The target is a HigA family addiction module antidote protein from Pseudomonadota.

Target sequence: MRTLGYVTPGDVLREEFLEPLAISGRQLARDIGVAPNRISQLLKGERSVTAETALLLAKRFETSPEFWLNLQNSHDLEKARDKLSASGLSFPEWGPHSSVL

Starting nanobody, numbered sequentially along the chain: QVQLQESGGGLEQAGDSLRLSCAASGLTPSFYADGWFRQAPGKEREFVAYISRRGALIYYTNSVKGRFTISRDNAKNTVYLQMNSLKPEDTAVYYCARQERYDGYDRPELYDYWGQGTQVTVSS

Predicted starting complex, target first:
């Protein structure tokens, strides 16, 4: 995970929420009413956070839904930037924090 | 009910290093993240750095990336900002801040508690 230089929403879910609360992926799936495979794929970085999932996680853990969606966007942008930069492209810095304008 | 107190500010020369501390006291919530902001005279308070409770999320503003390092010691309920390779442009009052609900990171209104600030002055 860390060797890629960017964080997935699943990494955050594991490290900031599940591990500190001693909650398994299966228990989370029960708590929010989704199939366990959806949680396991999210934790593995194989599934994107959808708006529905963001709302369910926000309710369960008292975050904003935007917290989860912004993590997904940041991950997707860094992944795409890495791929395109490997082909020789470069990109400007947008805004004061390299955030969306 | 959290109180934040910054310390470690001072007068430095360009190229020097300085470490700021932010001690939190009061009840520790289940979820929180901490940030550093700074405000130069006549300017808006601007984001500097962010760290989540477990350190899984760390962000920096572009102008400090590679020079500043945010860290935390949860046993001491303290967040640090190590500032290396200081520049005159880093001159500001530095504030630590805490959010008790994970949201965004780079806007002051996202934070629930603020320290009083510590002055950092960097001369050329």
């Amino acid at each position: 995970m860390r060797t890629l230089g960017y964080v997935t929403p699943g990494d955050v879910l594991r490290e900031e929420f599940l591990e500190p609360l001693a909650i398994s992926g299966r228990q989370l799936a029960r708590d929010i009413g989704v199939a366990p495979n959806r949680i396991s794929q999210l934790l593995k970085g194989e599934r994107s956070v959808t708006a529905e999932t963001a709302l369910l996680l926000a309710k369960r853990f008292e975050t904003s839904p935007e917290f989860w969606l912004n993590l997904q966007n940041s991950h997707d942008l860094e992944k795409a930037r890495d791929k395109l930069s490997a082909s020789g492209l470069s990109f400007p810095e947008w805004g004061p924090h390299s955030s969306v304008l | 009910q959290v109180q934040l107190q910054e310390s470690g500010g001072g007068l430095e020369q360009a190229g020097d290093s300085l470490r700021l501390s932010c001690a939190a006291s009061g009840l520790t919530p289940s979820f929180y993240a901490d940030g550093w902001f700074r405000q130069a005279p006549g300017k808006e308070r601007e984001f500097v750095a962010y760290i989540s409770r477990r350190g899984a999320l760390i962000y920096y503003t572009n102008s400090v990336k590679g020079r500043f390092t945010i860290s935390r010691d949860n046993a001491k309920n303290t967040v640090y900002l190590q500032m290396n390779s200081l520049k005159p442009e880093d001159t500001a009052v530095y504030y630590c801040a805490r959010q008790e609900r994970y949201d965004g990171y780079d806007r002051p209104e996202l934070y629930d508690y603020w320290g009083q600030g510590t002055q950092v002055t960097v001369s050329s």

Nothing here comes from measurement: structures and outcomes alike are predicted.

Round 1. How would you rate R53E+G55Y+Y102F: helps, hurts, or neutral?

Prediction: It hurts greatly. In the starting binder, Arg53, Gly55 and Tyr102 all hydrogen-bond to target Glu16, and Tyr102 also rests against target Phe17, Thr63 and Phe67. The variant has no reliable pose. Removing the tyrosine hydroxyl and placing an acid near target Glu16 may both contribute.

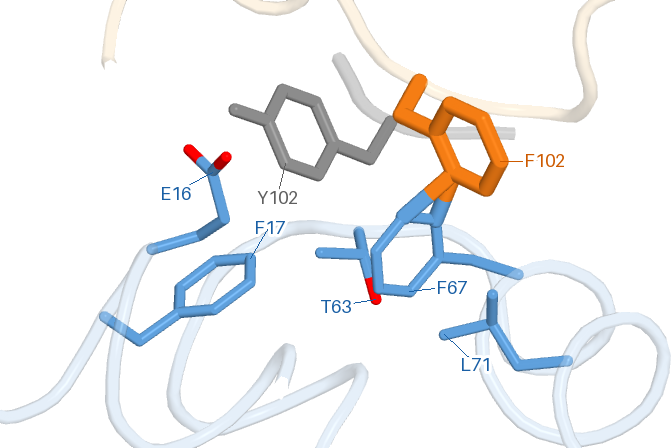
Y102F, with the old side chain gray, the new one orange, and target Glu16, Phe17, Thr63 and Phe67 blue. Throughout, dashed lines are the polar contacts of just the one model drawn; the text follows the consensus of the predictions, so the two can differ.

Round 2. Is the target expected to be bound less tightly after G55D+A56D+Y102D?

Prediction: Yes, far less tightly. All three original residues hydrogen-bond to target Glu16. Aspartates would probably repel that carboxylate, and the variant cannot be placed with confidence.

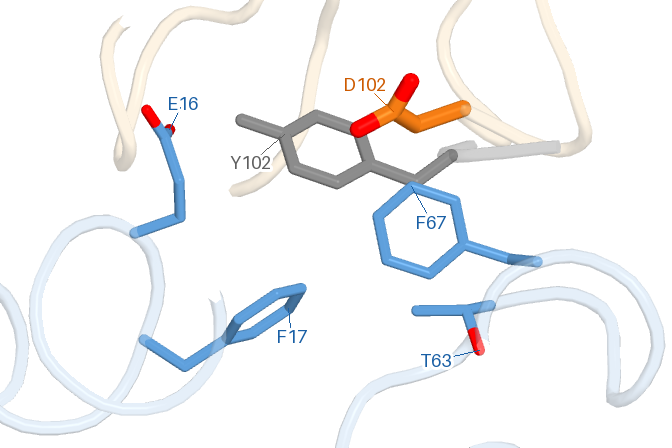
Y102D laid onto the parent's pose, near target Glu16, Phe17, Thr63 and Phe67.

Round 3. Which label fits Y102R+D103A: beneficial, detrimental, or neutral?

Prediction: Strongly detrimental. Both positions lose their hydrogen bonds to target Ser64 as the binder changes pose. Arg102 only grazes target Ser74 and Trp94, while Ala103 meets target Val7 and Ser74. A charged side chain may suit the original, phenylalanine-lined site poorly.

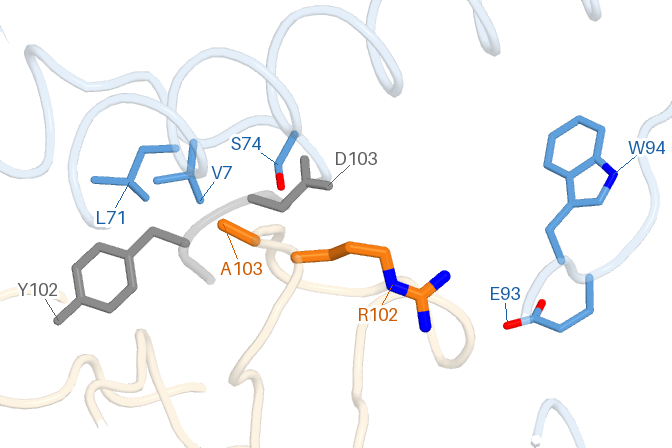
Y102R+D103A, with the parent laid onto the new pose, near target Val7, Ser74 and Trp94.

Round 4. Is the R53S variant predicted to bind more tightly or more loosely than the parent sequence?

Prediction: Neither; it binds about as well. Binder Arg53 bonds to the backbone of target Glu16 and leans on target Pro20. Serine gives up that packing but still hydrogen-bonds to Glu16, which may suffice. The starting design remains the parent sequence.

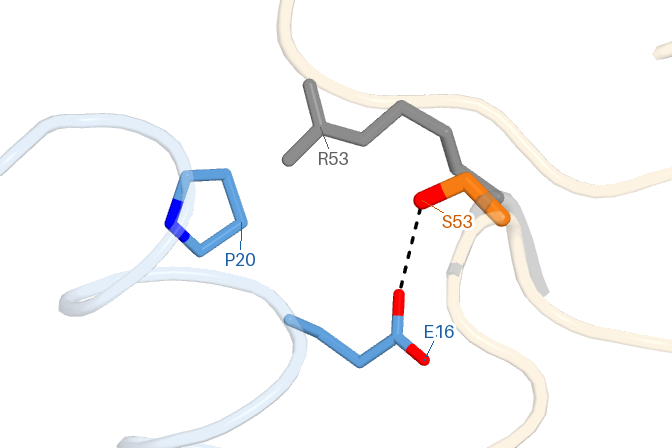
R53S beside target Glu16 and Pro20.

Round 5. Does Y59L+D103K improve predicted binding?

Prediction: No, it makes binding much worse. Binder Tyr59 only brushes target Leu71, whereas Asp103 hydrogen-bonds to target Ser64. No dependable pose emerges. Swapping that short acceptor for a long cation is a plausible cause, though it is not tested alone.

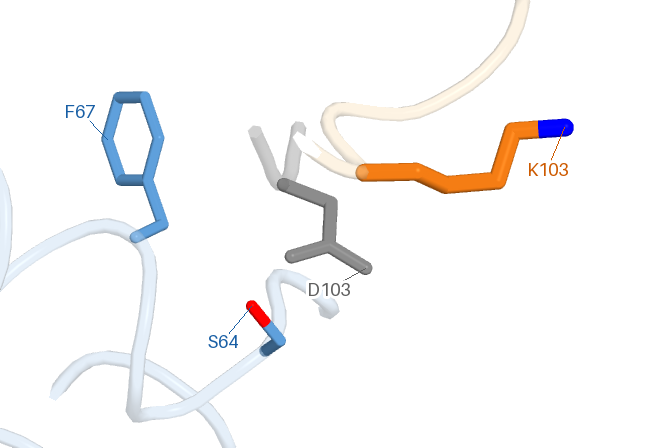
D103K beside target Ser64 and Phe67.

Round 6. Does S30R+R53S+R54A undermine what the parent sequence does well?

Prediction: No, it keeps pace. Binder Arg30 gains contact with target Leu21, while Ser53 and Ala54 let go of target Pro20 but still hydrogen-bond to target Glu16. Gains and losses may cancel, and the mutations are not kept.

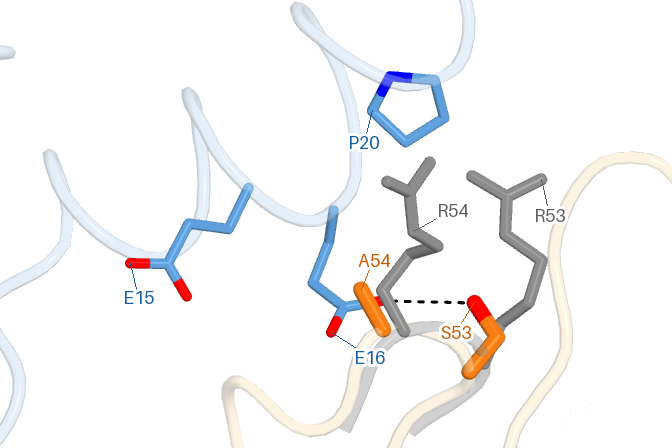
R53S+R54A beside target Glu15, Glu16 and Pro20.

Round 7. How would you rate Y59N: helps, hurts, or neutral?

Prediction: It helps. The tyrosine hardly reaches target Leu71, whereas the asparagine settles against target Leu4. Binder Leu57 trades target Val12 for Leu4, and binder Ile58 pairs its backbone with those of target Arg2 and Leu4. The smaller side chain may make room for the target's N-terminal segment. Y59N joins the parent sequence.

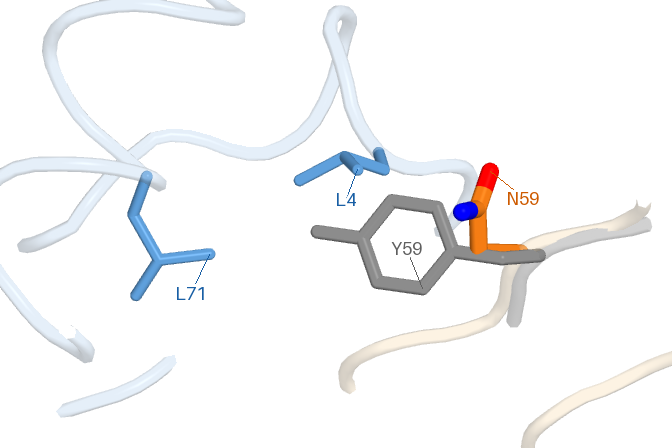
Y59N beside target Leu4 and Leu71.

Round 8. Is the target expected to be held less tightly after R53S+Y105P+R107E?

Prediction: Yes, much less tightly. Binder Tyr105 lies against target Leu4 and proline does not; the backbone bonds from binder Gly55 and Ile58 to target Arg2 also vanish. Binder Ser53 bonds to target Glu16, and position 107 has no lasting contact either way. A loosened target N-terminus may explain the drop.

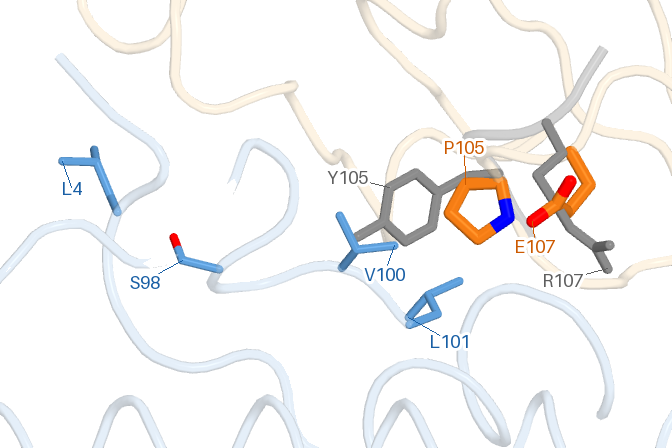
Y105P+R107E with target Leu4, Ser98, Val100 and Leu101.

Round 9. Is R54K+D103F+G104W beneficial, detrimental, or neutral?

Prediction: Highly detrimental. In the parent, Arg54 bonds through its backbone to target Arg2 and Glu16, Asp103 bonds to target Ser64, and Gly104 makes no stable contact. The variant finds no convincing pose. Phenylalanine cannot replace the aspartate's hydrogen bond, and two adjacent bulky rings may crowd the loop.

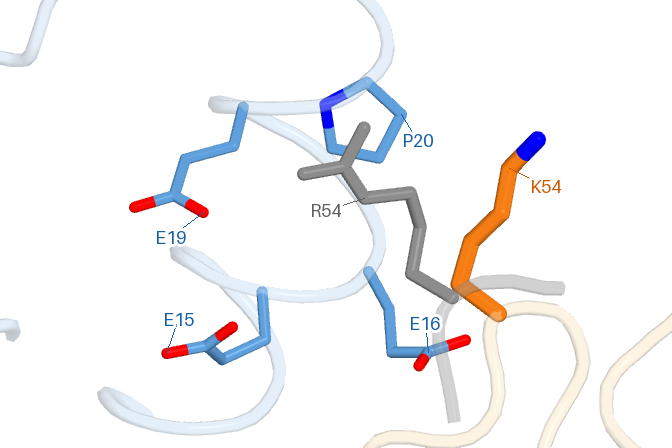
R54K beside target Glu15, Glu16, Glu19 and Pro20.

Round 10. Would you expect R101Q+D103N to bind more tightly or more loosely than the parent sequence?

Prediction: Far more loosely, unfortunately. The pose changes: binder position 101 loses its faint contacts around target Thr63, and Asn103 leaves target Ser64 to skim Ser74, Glu78 and Pro96. Even a similarly shaped amide may be a poor substitute for Asp103, although the two mutations are not separated.

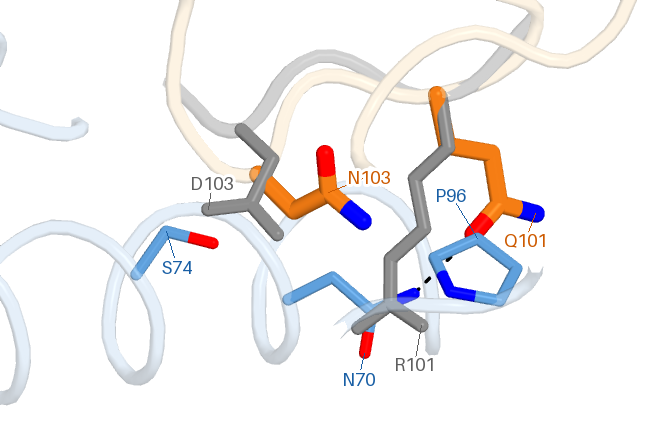
R101Q+D103N, with the parent laid onto the new pose, near target Asn70, Ser74 and Pro96.

Round 11. Does R54L+Y102L+G104Y improve modelled binding?

Prediction: Yes. Binder Tyr104 reaches target Glu66 and Asn70, a helical surface that glycine leaves unused. Binder Leu102 gives up target Glu16 and Phe17 but retains Thr63, Phe67 and backbone pairing with Ser64. Binder Leu54 still engages target Glu16 and Pro20. The added packing plausibly outweighs the losses, but no single mutation can be credited. All three enter the parent sequence.

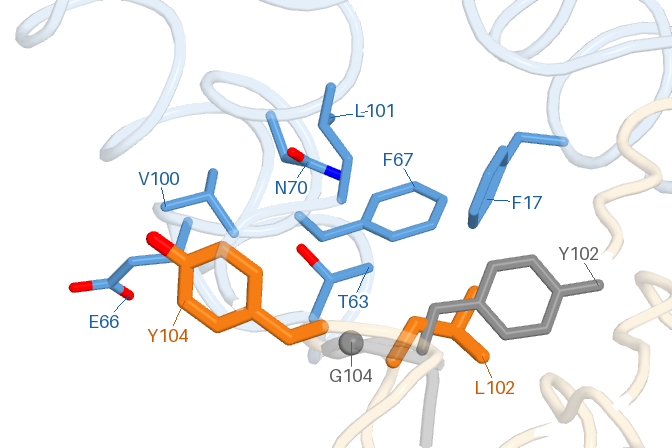
Y102L+G104Y among target Phe17, Thr63, Glu66, Phe67 and Asn70.

Round 12. Does S52G+Y105K undermine the parent sequence's strengths?

Prediction: Yes, severely. Binder Ser52 hydrogen-bonds to target Glu16, and binder Tyr105 covers target Leu4. Glycine has no hydroxyl and lysine is a poorer partner for leucine, so either could explain why no trustworthy pose remains.

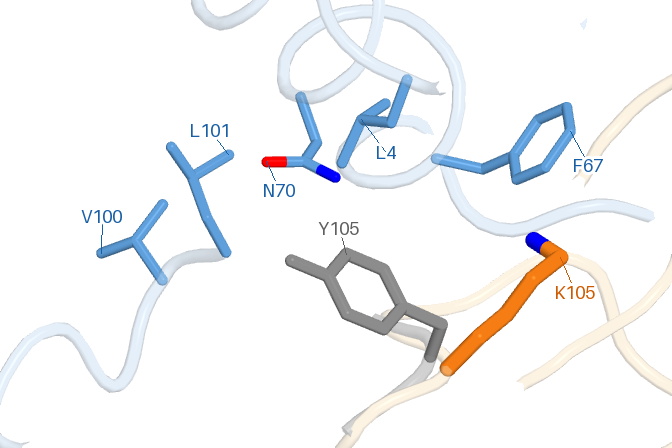
Y105K laid onto the parent's pose, near target Leu4, Phe67 and Asn70.

Round 13. How would you rate R53S+L54A+L102Y: helps, hurts, or neutral?

Prediction: It hurts greatly. Binder Ala54 loses target Pro20, and binder Tyr104 loses target Asn70. Ser53 and the restored Tyr102 both bond to target Glu16, but position 102 no longer pairs with target Ser64. All three residues are tolerated in round 6, so context seems to matter: perhaps Tyr102 fits less well alongside Tyr104.

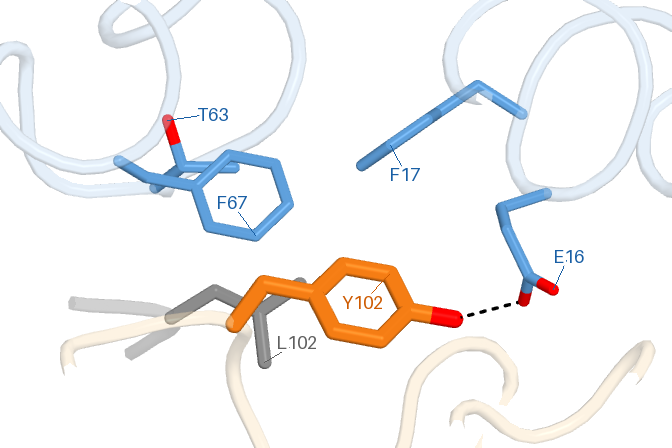
L102Y among target Glu16, Phe17, Thr63 and Phe67.

Round 14. Is the target predicted to be bound less tightly after P29S+D106N?

Prediction: No, more tightly. Neither position holds a steady contact before or after, so the contacts offer no direct explanation. Elsewhere, binder Asn62 gains a hydrogen bond to target Glu93 and binder Leu102 reaches target Phe17, while binder Arg53 loses its bond to the target Glu16 backbone. Both mutations are carried forward.

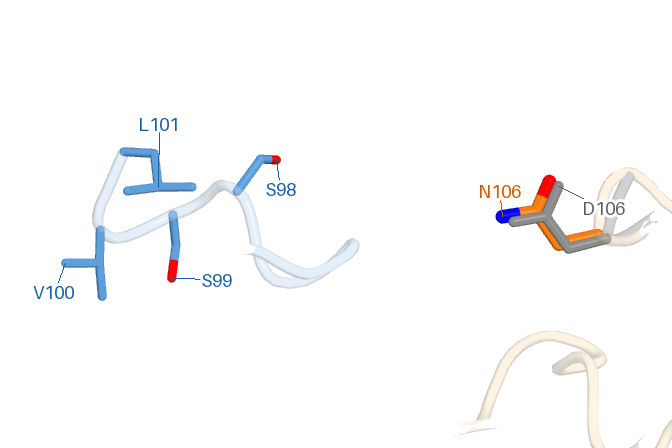
D106N with target Ser98, Ser99, Val100 and Leu101.

Round 15. Which label fits R53Q+L102S+D103Y: beneficial, detrimental, or neutral?

Prediction: Very detrimental. The variant cannot be docked reliably. Serine is probably too small and polar to replace binder Leu102 against target Phe17 and Phe67, and tyrosine may disrupt the bond from binder Asp103 to target Ser64. Binder Arg53 holds target Glu16 through its backbone, which glutamine could also do.

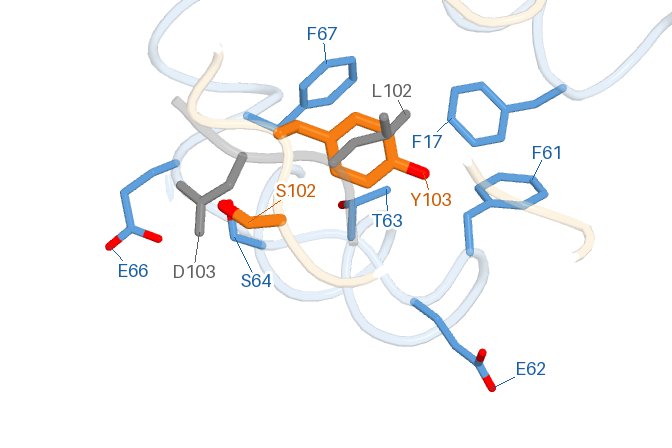
L102S+D103Y laid onto the parent's pose, near target Phe17, Thr63, Ser64 and Phe67.

Round 16. Would you expect the Y104I variant to bind more tightly or more loosely than the parent sequence?

Prediction: Neither; it does about as well. Isoleucine touches target Glu66 and Asn70 as tyrosine does, suggesting that this surface needs no aromatic ring. The parent keeps Tyr104.

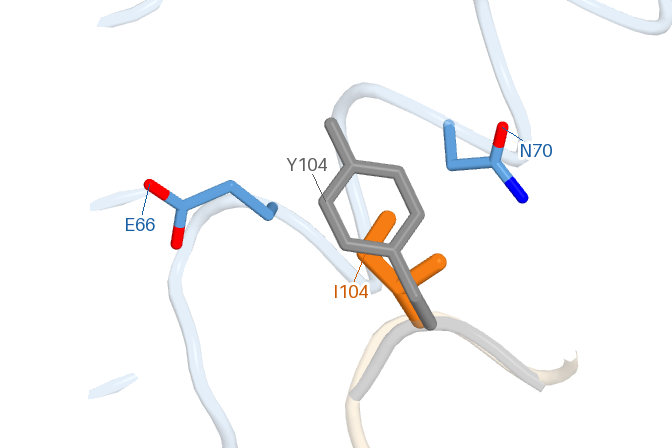
Y104I beside target Glu66 and Asn70.

Round 17. Does A56Q improve computed binding?

Prediction: No, it makes binding worse. Glutamine keeps the backbone bond to target Glu16 and adds contacts with target Arg2 and Glu15. However, binder Ser52 stops packing against target Glu16, and binder Leu57 loses target Phe67. The longer side chain may nudge CDR2 away from more valuable contacts, and Ala56 stays.

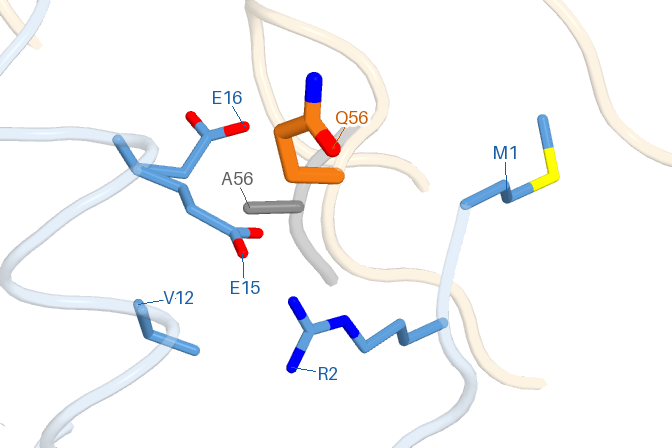
A56Q beside target Arg2, Val12, Glu15 and Glu16.

The best design carries P29S+R54L+Y59N+Y102L+G104Y+D106N. It is predicted to be far better than the start, with a confidently modelled interface.

Final sequence: QVQLQESGGGLEQAGDSLRLSCAASGLTSSFYADGWFRQAPGKEREFVAYISRLGALINYTNSVKGRFTISRDNAKNTVYLQMNSLKPEDTAVYYCARQERLDYYNRPELYDYWGQGTQVTVSS

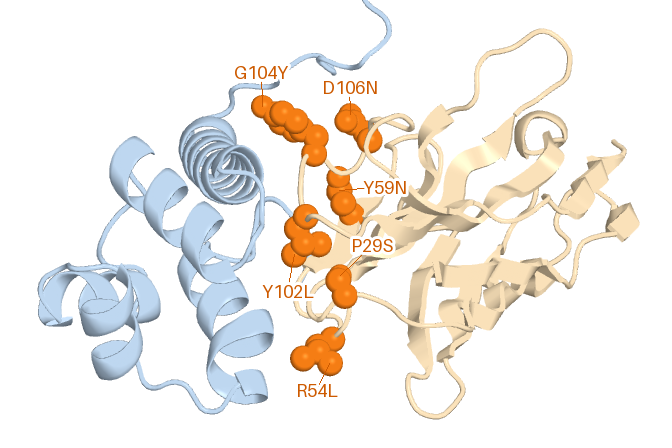
The final complex, with the target pale blue, the binder pale orange, and side chains that differ from the start as orange spheres.

Against this target, the predictions favor a CDR2 that surrounds target Glu16 with hydrogen bonds, from the hydroxyl of binder Ser52 and the backbone at 53, 54 and 56, with position 56 kept small. They also favor engaging target Arg2 and Leu4, using a compact Asn59, backbone pairing at Ile58, and hydrophobic packing from Leu57 and Tyr105.

In CDR3, they favor a hydrophobic residue at 102 against target Phe17 and Phe67 (leucine in the final context), aspartate at 103 for target Ser64, and tyrosine or isoleucine at 104 over target Glu66 and Asn70. They disfavor acids near target Glu16, charged or small polar residues at 102, and replacement of binder Ser52, Asp103 or Tyr105, although each of these cautions rests on mutations made in combination.